# Side-chain swaps in a nanobody against a TNase-like domain

The target is a TNase-like domain-containing protein, possibly just one domain of it.

Target sequence: MYQYQATVERVVDGDTIYVTVDLGFFLTSMMKLRLRGVDTPEIRGKERPEGLKAKAFVQEKLPLGKKIVINSYKIGKYGRYIADVFFHESSENWQEILKDGINLSQLLLEKGLAEPYPVD

Starting nanobody, numbered sequentially: ELQLVESGGGLVQAGGSLTVSCAASGFTSSNTITHWSRQAPGKERELVATIYVDGRIKYADTVKGRFTISRDNAKNTLYLQMNSLKPEDTAMYYCARYYLGRPLEFYWGQGTQVTVSG

The two are predicted to dock like this:
């Protein structure tokens, strides 16, 4: 498990985002993240209304350019990194996000916008 | 330290009923999401029924009206009542607990087999 500062680049859907990760040493990398532990409805097909609702909620919490903290775990089966995403409502300070930040996956589950992801 | 043990699986005829249960030890009864999932041979595991922290319940479309999830917090036990069983319900059934927090913590049982013959 590795912790990084990151900057939000784009919200793809309720459980998938692009971020630019600060790797230290003046190095950055753009990464596609999959939120750990949750499954949001698809933004296509029959689930589209609920998928767009989850996406819009995440866009509201993670606007373009917002600084966040991620815990990276491993690359998933679709070439995405499995990660926890932590954010703070009013702060972009690394220490404040680590101390008091909201776990996005937890928030989505609490708001009924995501289901538990049943795969190990 | 934490254990989830499913039981009550078995062979049942199509149209029949069966209850599976999941006893938990070492868990507290609050601040968790609990669910049943199932996995048929050669298929991906799928969510069947979930009880959220606030008591809200959600079912997969394939089981709505036939299955009922419940829990007894005093006994630390989760139940799944399965009625009007179909051959396609044949699977290994797993209970799970999600502890909400930083990070999320996930715990799974070993599963109990339900086989529905046609």
């Amino acid at each position: 498990m590795y912790q990084y500062q990151a900057t939000v680049e784009r919200v793809v859907d309720g459980d998938t985002i692009y971020v630019t990760v600060d790797l230290g040493f003046f190095l950055t990398s753009m990464m596609k993240l999959r939120l750990r532990g949750v499954d949001t409805p698809e933004i296509r097909g029959k689930e589209r209304p609920e998928g767009l609702k989850a996406k819009a909620f995440v866009q509201e919490k993670l606007p373009l350019g917002k600084k966040i903290v991620i815990n990276s775990y491993k690359i998933g089966k679709y070439g995405r990194y499995i990660a926890d995403v932590f954010f703070h409502e009013s702060s972009e300070n690394w220490q404040e996000i680590l101390k008091d930040g909201i776990n996005l996956s937890q928030l989505l589950l609490e708001k009924g916008l995501a289901e538990p992801y049943p795969v190990d | 330290e934490l254990q989830l043990v499913e039981s009550g699986g078995g062979l049942v005829q199509a149209g029949g009923s069966l209850t599976v249960s999941c006893a938990a030890s070492g868990f507290t009864s609050s601040n968790t999401i609990t669910h049943w999932s199932r996995q048929a041979p050669g298929k991906e595991r799928e969510l069947v029924a979930t009880i959220y922290v606030d008591g809200r319940i959600k079912y997969a479309d394939t089981v709505k009206g036939r299955f009922t999830i419940s829990r007894d917090n005093a006994k630390n036990t989760l139940y799944l009542q399965m009625n009007s069983l179909k051959p396609e319900d044949t699977a290994m059934y797993y209970c799970a607990r999600y502890y909400l927090g930083r990070p999320l913590e996930f715990y799974w049982g070993q599963g109990t087999q339900v086989t529905v013959s046609g």

Every structure and binding outcome here was predicted by computer, and none was measured.

## CDR3 and its base

The first candidate was Y98W/L104Q. Binder Y98 lay against target P116 and hydrogen-bonded to the Y117 backbone, while binder L104 touched target Q106 and bonded to R36 through its own backbone. Predicted affinity fell sharply, and no reliable complex emerged. Either the bulkier ring or the loss of a hydrophobic leucine could have been responsible. The starting design remained the parent, the best design so far.

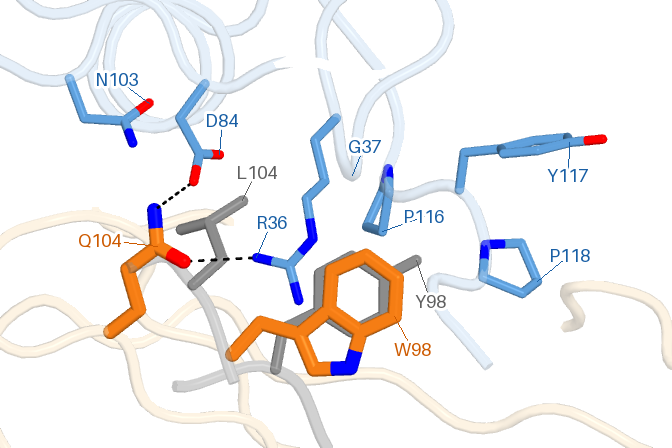
Y98W/L104Q, with old side chains gray, new ones orange, and target R36, G37, D84, N103 and P116–P118 blue. Each close-up shows one of several predicted models, with close polar atoms joined by dashes; the text counts only contacts that most of the models share.

Next, P103I replaced a binder proline that only grazed target R36, Y73, D84 and N103. This candidate was predicted to bind much worse and could not be placed with confidence. Since proline restricts the backbone, its job may have been to shape the loop.

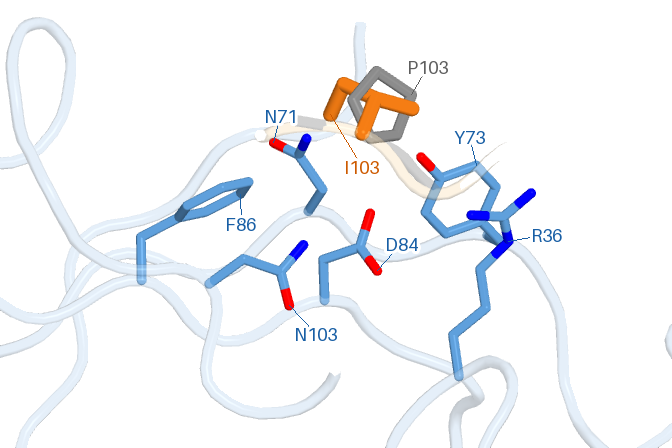
P103I among target R36, N71, Y73, D84, F86 and N103.

S30D/Y98V changed a CDR1 serine with no stable target contact, along with the tyrosine on target P116 and Y117. Predicted affinity increased, and this became the parent. D30 made no lasting contact either, and V98 only brushed target P116. Binder L47 gained target P116, and L104 gained G37 and L109, while binder R45 and F106 lost target P118 and R36, respectively. A smaller residue at 98 may have let its neighbours settle closer, but neither swap was tested alone.

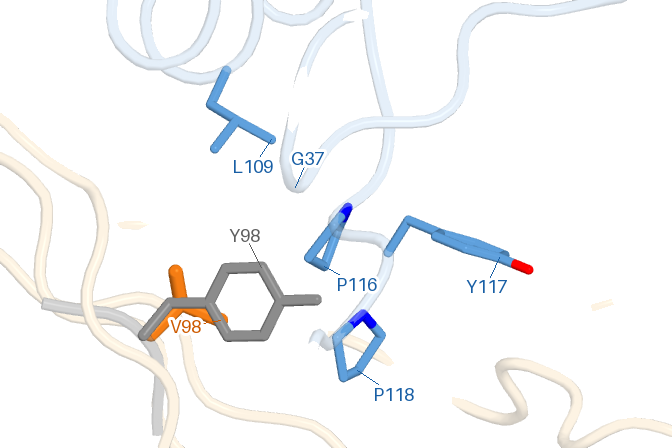
Y98V beside target G37, L109 and P116–P118.

F106E replaced a CDR3 ring that rested on target G37, Y117, P118 and V119. Predicted affinity was higher, so the swap joined S30D/Y98V in the parent. E106 still lay against target P118 and V119 and added a hydrogen bond to the V119 backbone. Binder K58 lost its packing on target E115, as did L104 on L109. A carboxylate can accept a bond from an exposed backbone NH, which probably suited this loop better than a phenyl ring did.

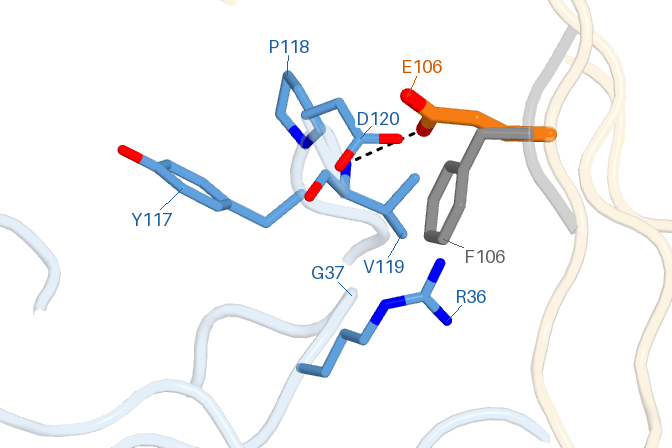
F106E with target R36, G37 and Y117–D120.

## The CDR3 tip and neighbouring loops

G101Q added a side chain to a binder glycine whose backbone bonded to target N103 and Q106. Predicted affinity decreased. The N103 bond survived but the Q106 bond did not, although binder K58 and L104 regained their packing on target E115 and L109. Glycine allows backbone angles that other residues resist, and this turn may need them.

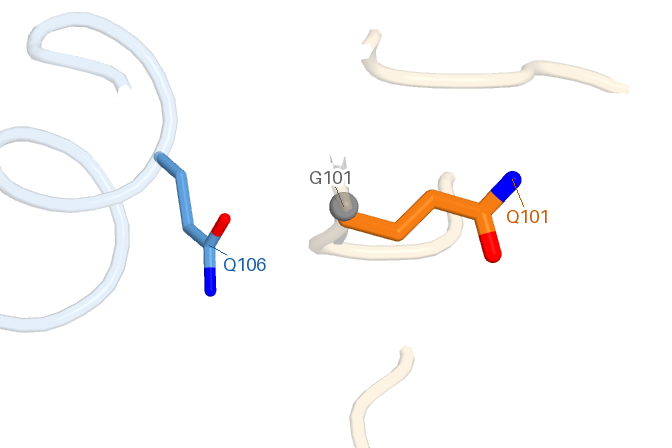
G101Q next to target Q106.

In I33V/P103I, the CDR1 isoleucine had been resting on target L109, and the proline lightly touching R36, Y73, D84 and N103. The pair was predicted to bind worse than the parent. V33 shifted to target P116, which binder Y52 stopped contacting, and I103 reached target F86. Binder G101 lost its bonds to target N103 and Q106, while the R102 backbone picked up N103. This suggests a rearranged tip, though either swap could have contributed.

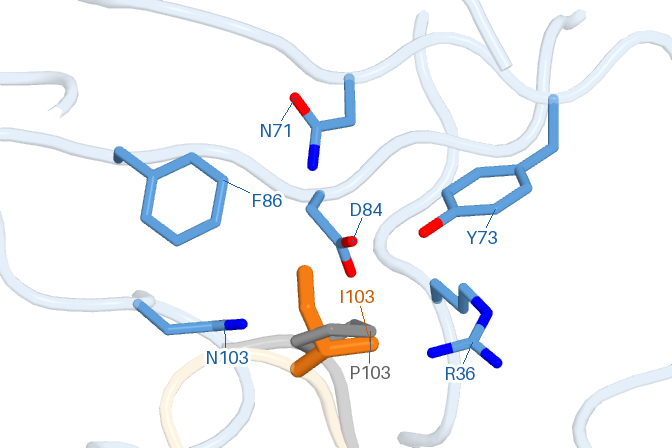
P103I near target R36, N71, Y73, D84, F86 and N103.

I33V/G101L combined the same trim beside target L109 with a leucine in place of the glycine bonded to N103 and Q106. Predicted affinity was lower. V33 again moved to target P116, and L101 kept only the N103 bond. The backbone of binder L100 took over target Q106, apparently without making up for the changes.

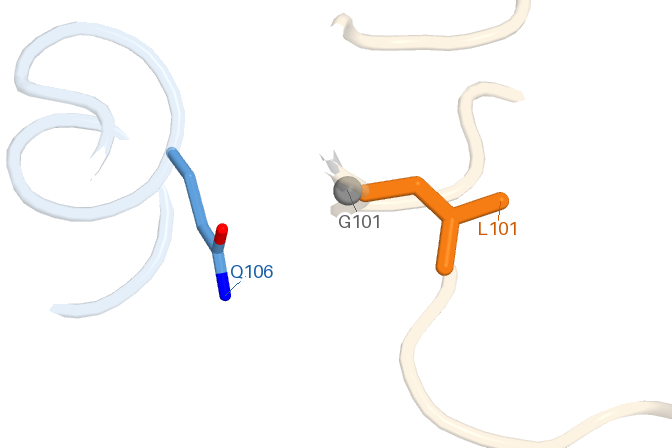
G101L alongside target Q106.

G101L/P103I altered both the glycine holding target N103 and Q106 and the lightly touching proline. Predicted affinity went down. L101 merely skimmed target Q106, and I103 met F86. New backbone bonds formed from binder L100 and R102, but L100 lost its packing on target Q106 and R102 its bond to K99. The swaps flank R102, so they may have disturbed how it was presented.

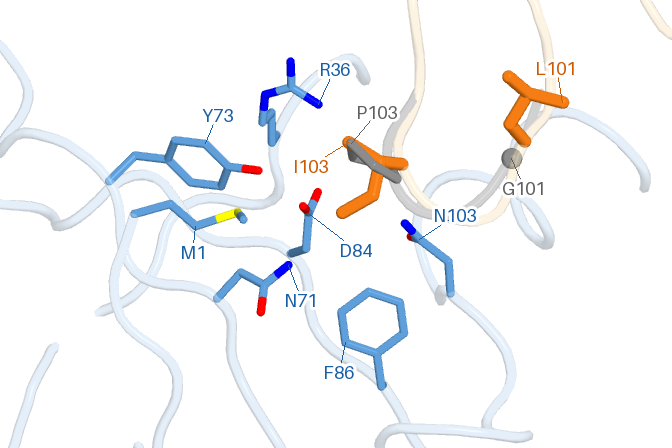
G101L/P103I with target M1, R36, N71, Y73, D84, F86 and N103.

R102Y changed the arginine itself, which lay against target F86 and G101 and hydrogen-bonded to the target backbone at I97, L98, K99 and G101. Predicted affinity dropped steeply, leaving no trustworthy binding pose. Arginine can donate to several carbonyls at once, as are typically exposed at the end of a helix like this one. A neutral tyrosine probably could not reproduce that network.

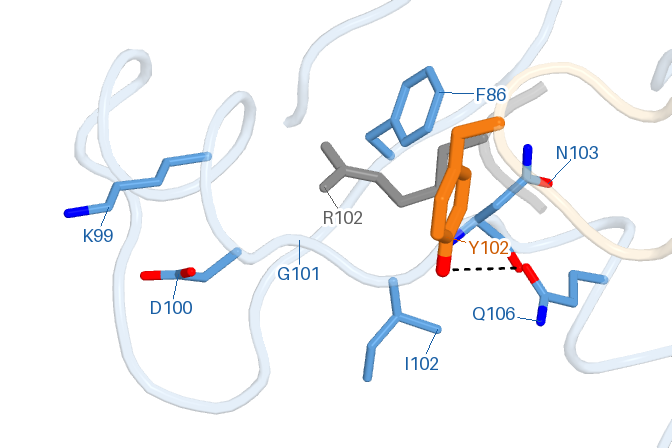
R102Y facing target F86, K99–N103 and Q106.

K58S/G101R replaced a CDR2 lysine salt-bridged to target E115, plus the glycine bonded to target N103 and Q106. The candidate was predicted to bind far worse. S58 hardly reached E115, R101 kept only the N103 bond, and binder Y52 lost its hydrogen bond to the target A114 backbone. Losing the charge pair and constraining the turn could both have mattered.

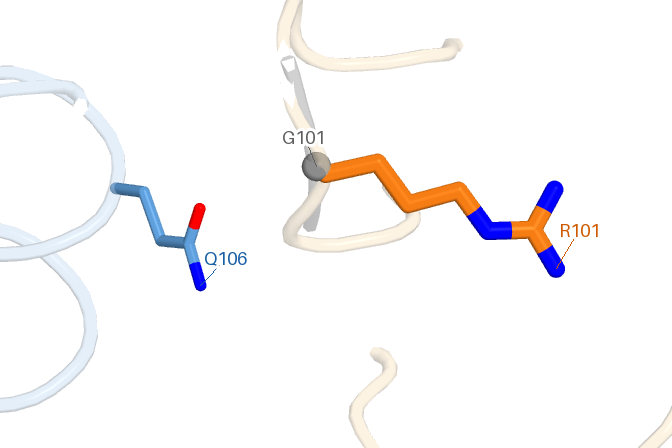
G101R beside target Q106.

## Along CDR3, from position 98 to 104

V98W put a large ring where the parent's valine only brushed target P116. Predicted affinity was much lower, with no dependable complex to inspect. Tryptophan had also appeared here in the first candidate, but this time it was the only change. The likeliest reading is that the space beside P116 could take valine or tyrosine but not an indole.

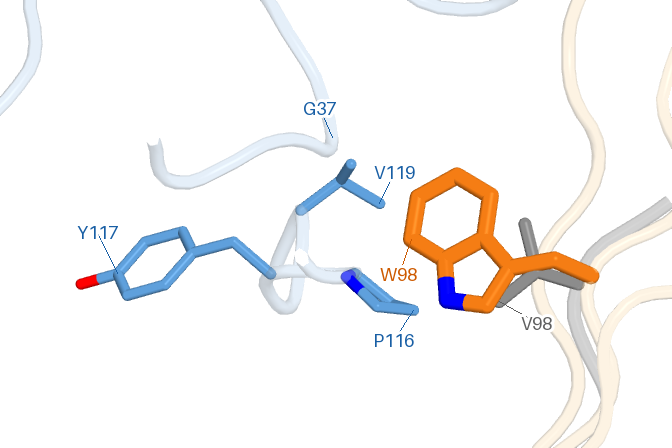
V98W with target G37, P116, Y117 and V119.

P103I was then tried alone on the current parent, where the proline still grazed target R36, Y73, D84 and N103. Predicted affinity decreased, though less severely than when the starting design took this swap. I103 gained target F86, but binder G101 lost its bond to N103, and binder L100 and Y52 came off target Q106 and P116. The added hydrophobic contact seems to have cost the loop its fit.

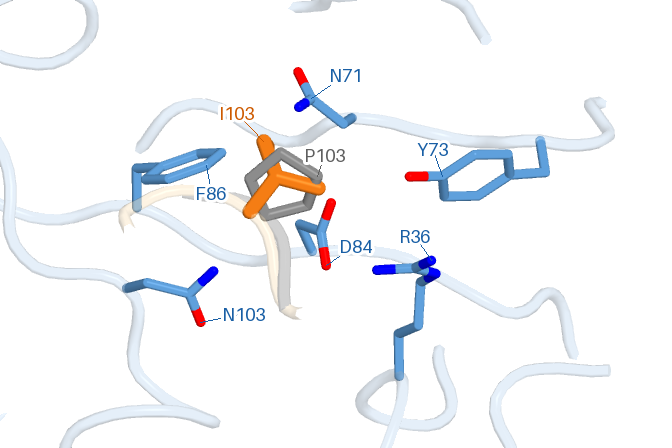
P103I surrounded by target R36, N71, Y73, D84, F86 and N103.

G101L/R102W exchanged the glycine bonded to target N103 and Q106 and the arginine that gripped the helix end beside F86. A large decrease in predicted affinity followed, and the nanobody had no convincing placement. As with tyrosine, an aromatic ring was probably a poor substitute for arginine's hydrogen bonds, although the leucine may share the blame.

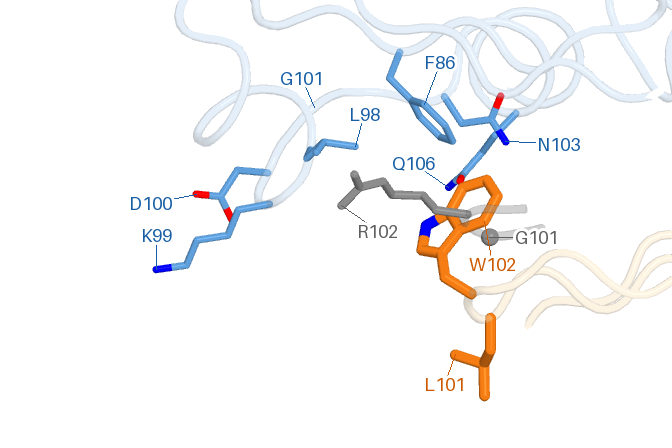
G101L/R102W laid onto the parent's pose, with target F86, L98–G101, N103 and Q106.

L100S/L104Y changed two binder leucines. L100 lay across target Q106, L109 and E110, while L104 touched G37, S105 and Q106 and made a backbone bond to R36. This candidate was predicted to bind much worse, and its pose was too uncertain to read. Serine may have covered too little of the helix, or tyrosine may have been too large; the pair cannot separate these explanations.

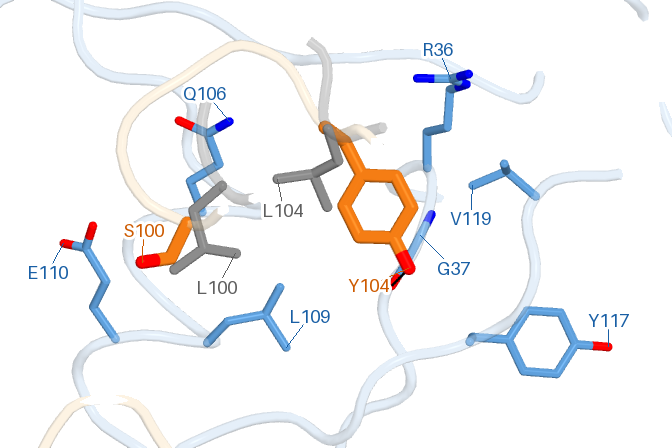
L100S/L104Y with target R36, G37, Q106, L109, E110, Y117 and V119.

G101L on its own replaced the glycine whose backbone held target N103 and Q106. Predicted affinity was far lower. L101 made only glancing contact with those residues and bonded to neither, supporting the idea that the turn needs glycine. The contacts do not explain why the loss was larger than when G101L came with I33V or P103I.

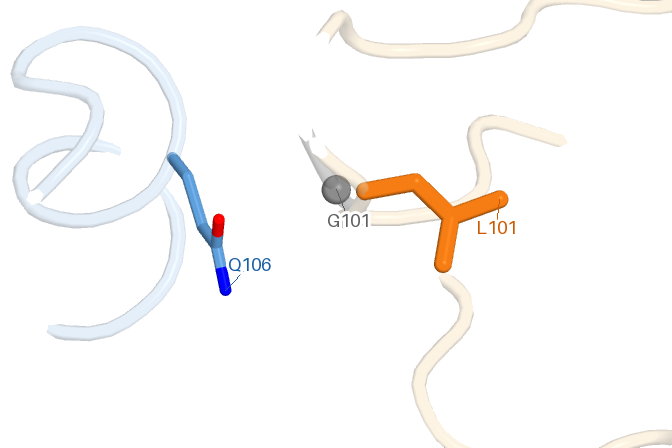
G101L near target Q106.

## The CDR2 edge

R56S shortened a binder arginine that made only faint contact with target L109 and G112. Predicted affinity was essentially unchanged, and the parent was kept. S56 had no persistent target contact, while binder L104 regained target L109. The arginine probably contributed little from this peripheral position.

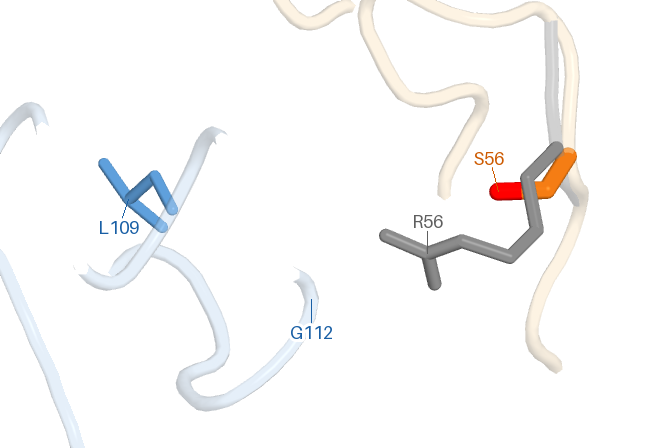
R56S beside target L109 and G112.

## The whole interface

The best design was S30D/Y98V/F106E. It was predicted to bind far better than the starting nanobody, with a confidently modelled interface.

Final sequence: ELQLVESGGGLVQAGGSLTVSCAASGFTSDNTITHWSRQAPGKERELVATIYVDGRIKYADTVKGRFTISRDNAKNTLYLQMNSLKPEDTAMYYCARVYLGRPLEEYWGQGTQVTVSG

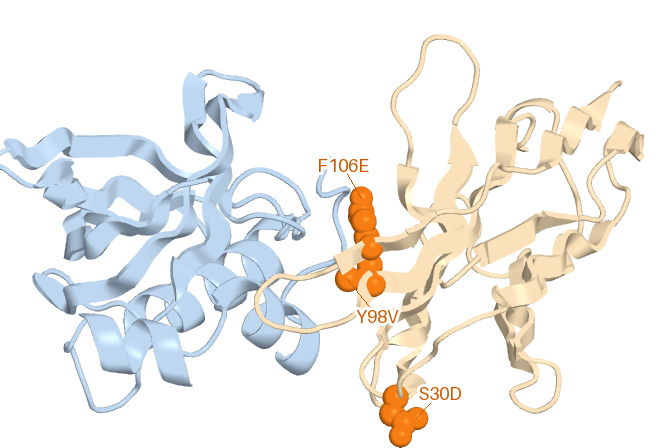
The final complex, with the target pale blue, the binder pale orange and the side chains of S30D/Y98V/F106E as orange spheres.

The predictions favor a binder whose CDR3 tip keeps G101, R102 and P103. The arginine bonds to the target backbone around I97–G101, and the glycine and proline probably shape the turn that delivers it. On either side, binder L100 and L104 supply medium-sized hydrophobic side chains for the target helix around Q106, although neither was changed alone.

Along the target's E115–V119 loop, the predictions favor glutamate over phenylalanine at binder 106, where it can bond to the backbone. A compact valine fits at 98, with the caveat that it arrived together with D30. Binder H35, L47, T50 and Y52 surround target P116, and binder I33 and W108 cover target L109 and P118. Modelled salt bridges join binder K58, E44 and D61 to target E115, K77 and K46, respectively, but their individual worth is untested. Binder position 56 accepted either arginine or serine.

For higher predicted affinity, avoid tryptophan at binder 98, aromatics at 102, isoleucine at 103 and side chains at 101, where glutamine, leucine and arginine all appeared only in candidates predicted to bind worse. Contacts gained at the tip did not pay off when its existing backbone hydrogen bonds were disturbed.